A tyrosine stands out on one helix of our target, a type II toxin-antitoxin system VapC family toxin from Saccharibacillus brassicae. The binder is a 115-residue nanobody with three variable loops, CDR1 to CDR3.

Target sequence: MGRNFIFGRSGILIRPYQKDAGGVGLNYLFDTNAAIELSKVYKEPYENEVQSLFGKLLVQGSLVFYSVITQAEFLSGKSKVNNIDFVNYFELEEAEEFLSVTPIIAKTAGNLRDKLSTMDQPIKIKMPDALILATAITHDLVLVTADADFRFSKILGVETFIFKPAAGIEGI

Starting nanobody: EVQLVESGGGLVQAGESLRLSCAASGSISRNARVGWYRQPPGKQREGVAAIRILFPKAYAESVKGRFAISKANAKNTVYLQMNSLRPEDTAVYYCKVHRRREQYWGQGTQVTVSS

Every structure and binding outcome here is computed, not measured. Numbering runs sequentially along each chain, without an antibody scheme. The starting nanobody, our first running best, has no reliable modelled pose.

Q: Can a design with F to E at position 55, R to I at position 99 and R to Q at position 101 out-bind the running best?

A: No, it is predicted to fall short. Neither design docks convincingly, so contacts cannot explain the effect of these CDR2 and CDR3 substitutions.

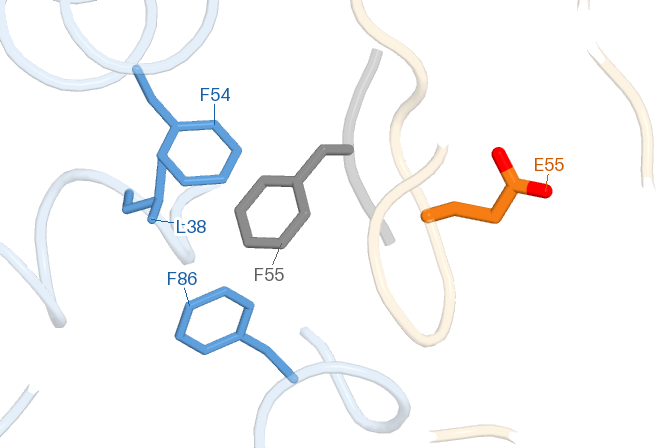
F to E at position 55, with the old side chain gray, the new one orange, and target L38, F54 and F86 blue. In every panel, a dashed line is a polar contact in that particular model; the text follows the consensus of the predictions, so the two can differ.

Q: What does R to G at position 99 mean for binding?

A: Reduced binding is predicted. Glycine removes a charge and may loosen CDR3, but without a dependable pose the cause stays unknown.

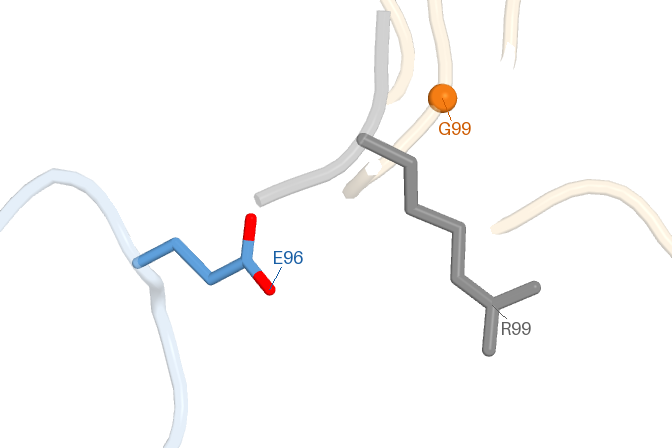
R to G at position 99, with target E96.

Q: Up, down or flat: binding after P to D at position 56?

A: Down, by prediction. CDR2 trades a rigid ring for an acid, and again there is no trustworthy interface to interpret.

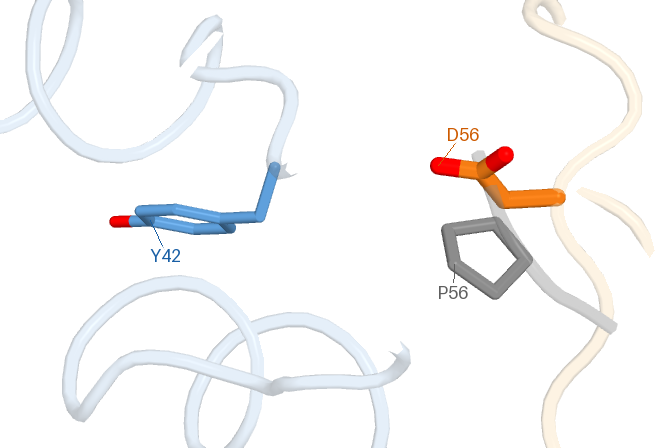
P to D at position 56, with target Y42.

Q: Does H to Y at position 98 make the nanobody a less effective binder?

A: No, it is predicted to be more effective. A credible pose appears, with this CDR3 tyrosine against target L63. The larger ring plausibly suits leucine's nonpolar surface. This becomes the running best.

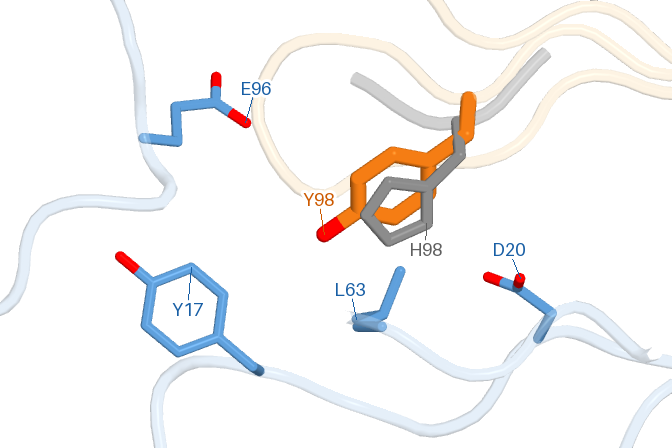
H to Y at position 98, with target Y17, D20, L63 and E96.

Q: Can N to W at position 31 beat the running best?

A: No, the prediction is a tie. In CDR1, tryptophan rests on target L92, which asparagine only grazes, but binder R101 loses its backbone hydrogen bond to target E96. The effects may cancel, and N31 stays.

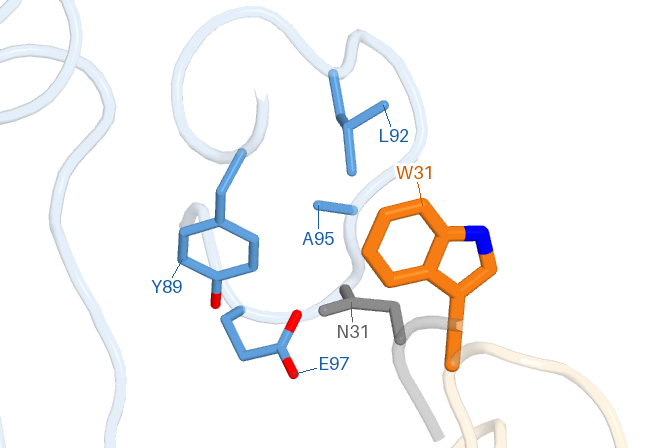
N to W at position 31, with target Y89, L92 and E97.

Q: How does L to K at position 54 affect binding?

A: Predicted binding is greatly reduced. This CDR2 leucine lies against target D85 and Y89, whereas lysine leaves no reliable pose. Despite the nearby acid, nonpolar packing seems to matter more here than charge.

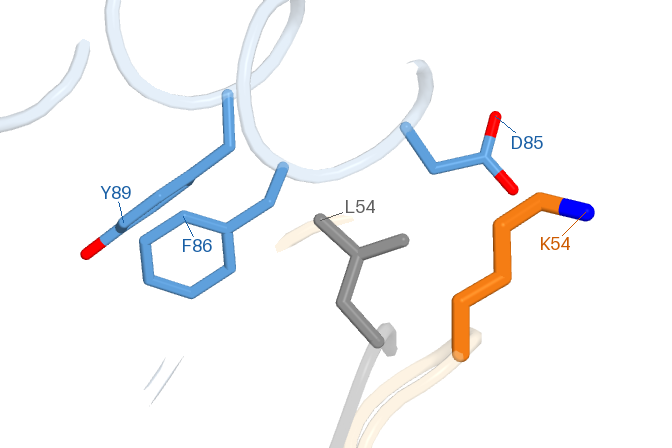
L to K at position 54, laid onto the earlier design's pose, with target D85, F86 and Y89.

Q: Does binding rise, fall or hold after R to S at position 101?

A: It falls steeply in the model. The CDR3 arginine touches target Y17 and makes a backbone hydrogen bond with target E96. With serine, docking becomes uncertain, perhaps because the short side chain cannot replace that packing.

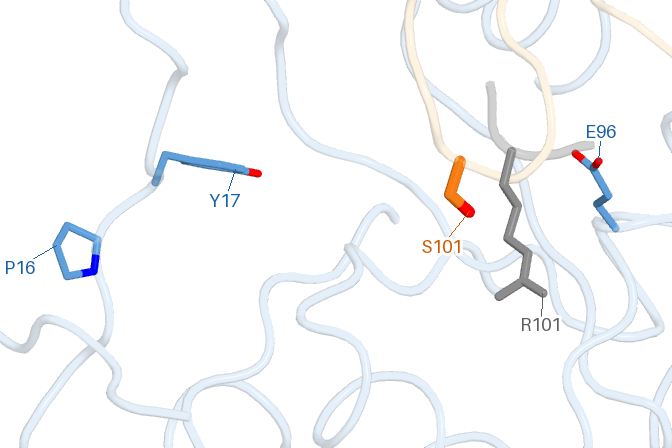
R to S at position 101, with target P16, Y17 and E96.

Q: Do R to K at position 52, P to F at position 56 and Y to W at position 98 weaken binding?

A: No, they are predicted to strengthen it, and all carry forward. The pose shifts. In CDR2, K52 keeps the salt bridge to target E97 and replaces a hydrogen bond to target Y89 with packing against that ring and target L58. Where proline met target Y42, binder F56 settles among target L38, Q51, F54, G55 and L58. Binder W98 only brushes target L63. Covering a largely hydrophobic patch with phenylalanine may help, but no substitution is tested alone.

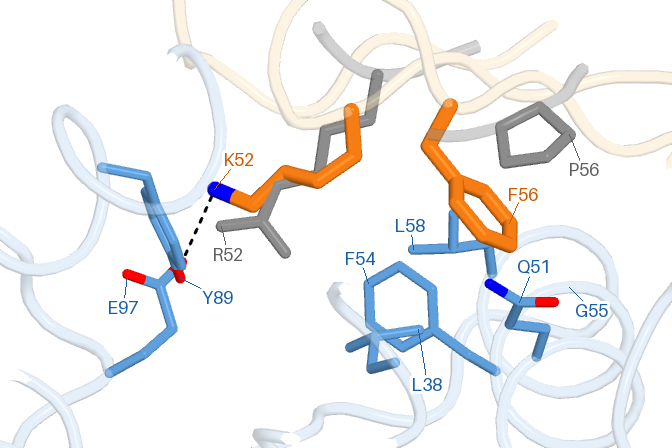
R to K at position 52 and P to F at position 56, with target L38, F54, L58, Y89 and E97.

Q: Can a design with I to E at position 53 out-bind the running best?

A: No, it is expected to bind less well. This CDR2 isoleucine contacts target F54, F86 and Y89, while glutamate keeps only Y89 in a shifted pose. A charge probably fits poorly among these rings.

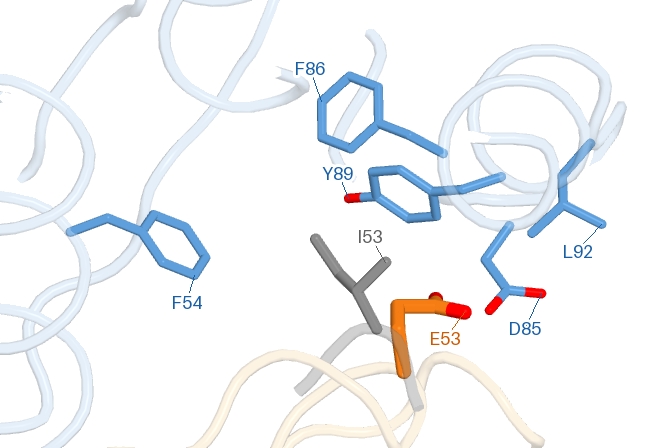
I to E at position 53, with target F54, F86 and Y89.

Q: What is the consequence of Q to D at position 103?

A: Greatly enhanced predicted binding, and a new running best. The CDR3 glutamine skims target Q18 and D20, and aspartate makes no lasting contact, so the benefit looks indirect. As the pose shifts, binder N31 gains a hydrogen bond to target E97. Binder R33 gives up hydrogen bonds to the target backbone, gaining contact with target L63 and a salt bridge to target E96.

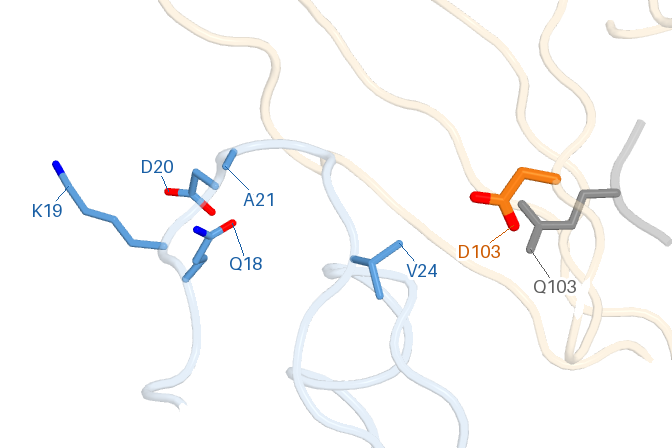
Q to D at position 103, with target Q18, K19 and D20.

Q: Up, down or flat: binding after A to G at position 58, W to Y at position 98 and R to S at position 101?

A: Far down, by prediction. In the running best, binder W98 now lies against target L58, G61 and L63 and hydrogen-bonds to the backbone of target G61 and S62. Tyrosine retains only L63. The new glycine and serine make glancing contacts, the pose moves, and binder R33 loses its salt bridges to target E96 and E97. This design alone cannot apportion the blame.

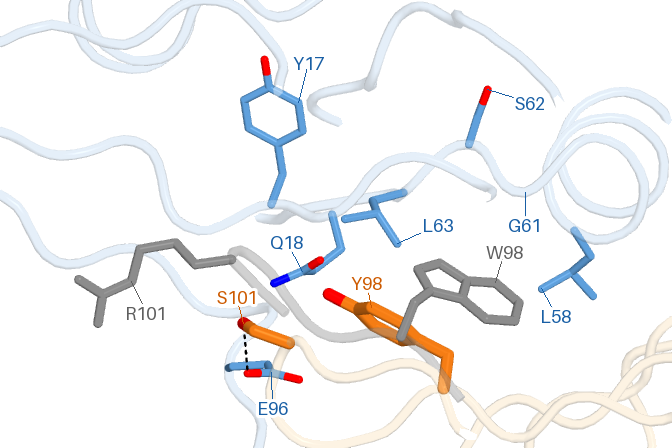
W to Y at position 98 and R to S at position 101, with target L58, G61, S62, L63 and E96.

Q: Does I to L at position 53 make the binder less effective?

A: Yes, much less, in the prediction. Isoleucine by now has no persistent target contact. Leucine reaches target Y89, but the pose shifts, breaking the salt bridges of binder R33 and the hydrogen bond from binder N31 to target E97. Since glutamate also fares worse, isoleucine's branching near the backbone may help shape CDR2.

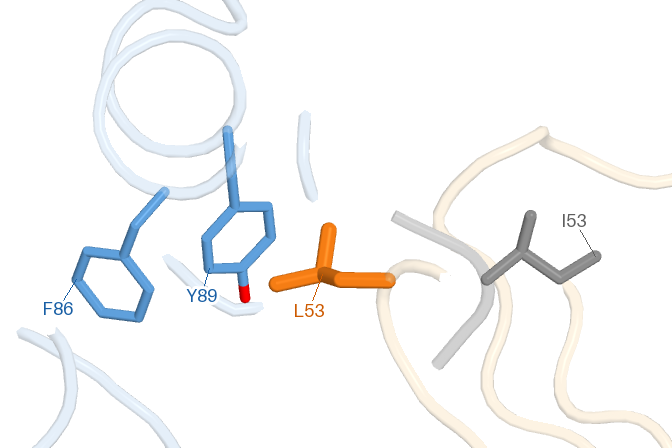
I to L at position 53, with target F86 and Y89.

Q: Can A to G at position 58 alone beat the running best?

A: No, its predicted binding falls short. This CDR2 alanine sits against target G55, while glycine merely grazes that helix, and binder N31 loses its hydrogen bond to target E97. The methyl group probably fills a small gap.

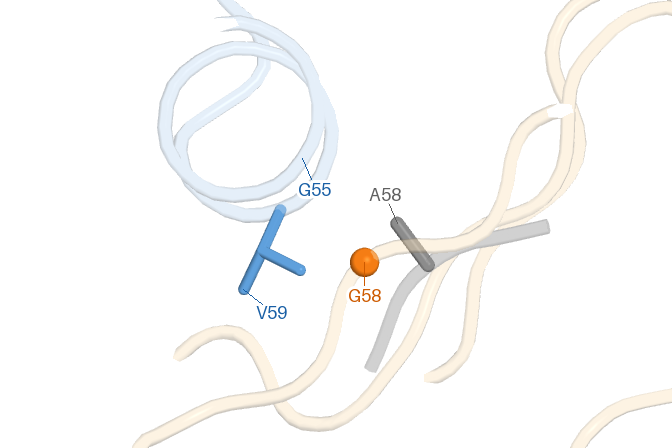
A to G at position 58, with target G55 and V59.

Q: What does R to S at position 101 do to binding in the current running best?

A: Predicted binding is essentially unaltered, and arginine stays. Neither residue holds a steady target contact now, which may explain why a substitution that is costly in the earlier pose is tolerated here.

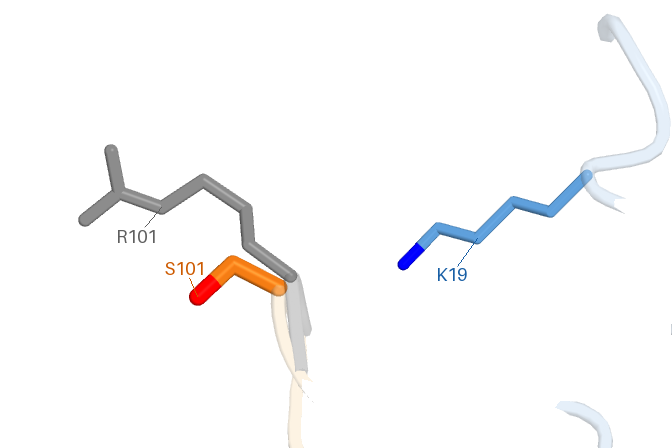
R to S at position 101, with target K19.

Q: Does binding rise, fall or hold after V to A at position 34, K to T at position 57 and W to Y at position 98?

A: It is predicted to fall sharply. Positions 34 in CDR1 and 57 in CDR2 have no stable target contact before or after. Tyrosine again keeps only target L63, and binder R33 again loses its salt bridges. Losing tryptophan is the recurring suspect, though the other substitutions could disturb the loops.

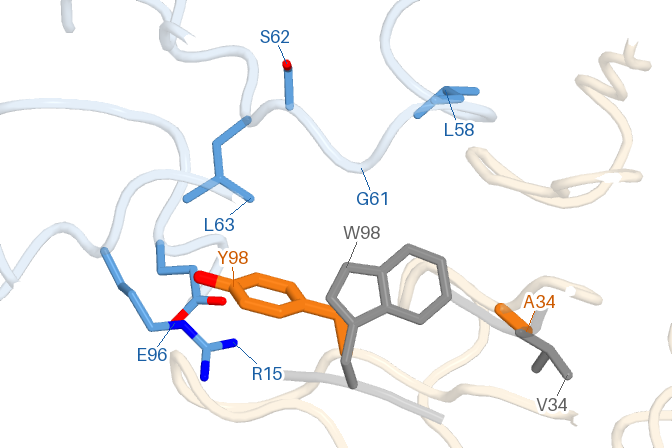
W to Y at position 98 and V to A at position 34, with target L58, G61, S62 and L63.

The best design overall carries K52, F56, W98 and D103. It has a confidently modelled interface and is predicted to bind far better than the start.

Final sequence: EVQLVESGGGLVQAGESLRLSCAASGSISRNARVGWYRQPPGKQREGVAAIKILFFKAYAESVKGRFAISKANAKNTVYLQMNSLRPEDTAVYYCKVWRRREDYWGQGTQVTVSS

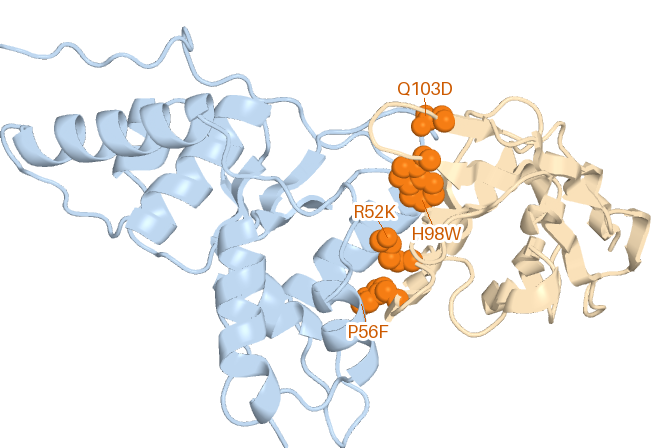
The final complex, with the target pale blue, the binder pale orange, and side chains that differ from the start as orange spheres.

For this target, the predictions favor a hydrophobic CDR2, with binder L54, F55 and F56 covering the patch around target L38, F54, F86 and Y89, and binder A58 against target G55. Alongside, target E96 and E97 call for positive or polar partners, supplied by binder R33, K52 and N31. In CDR3, tryptophan at position 98 appears to suit the target loop from G61 to L63, combining packing with hydrogen bonds, while binder R100 reaches target F65 and H139.

The predictions also favor binder I53 and D103, although neither steadily touches the target. They argue against lysine at position 54, glutamate or leucine at 53, glycine at 58, and changes that pull binder R33 away from the target's glutamates.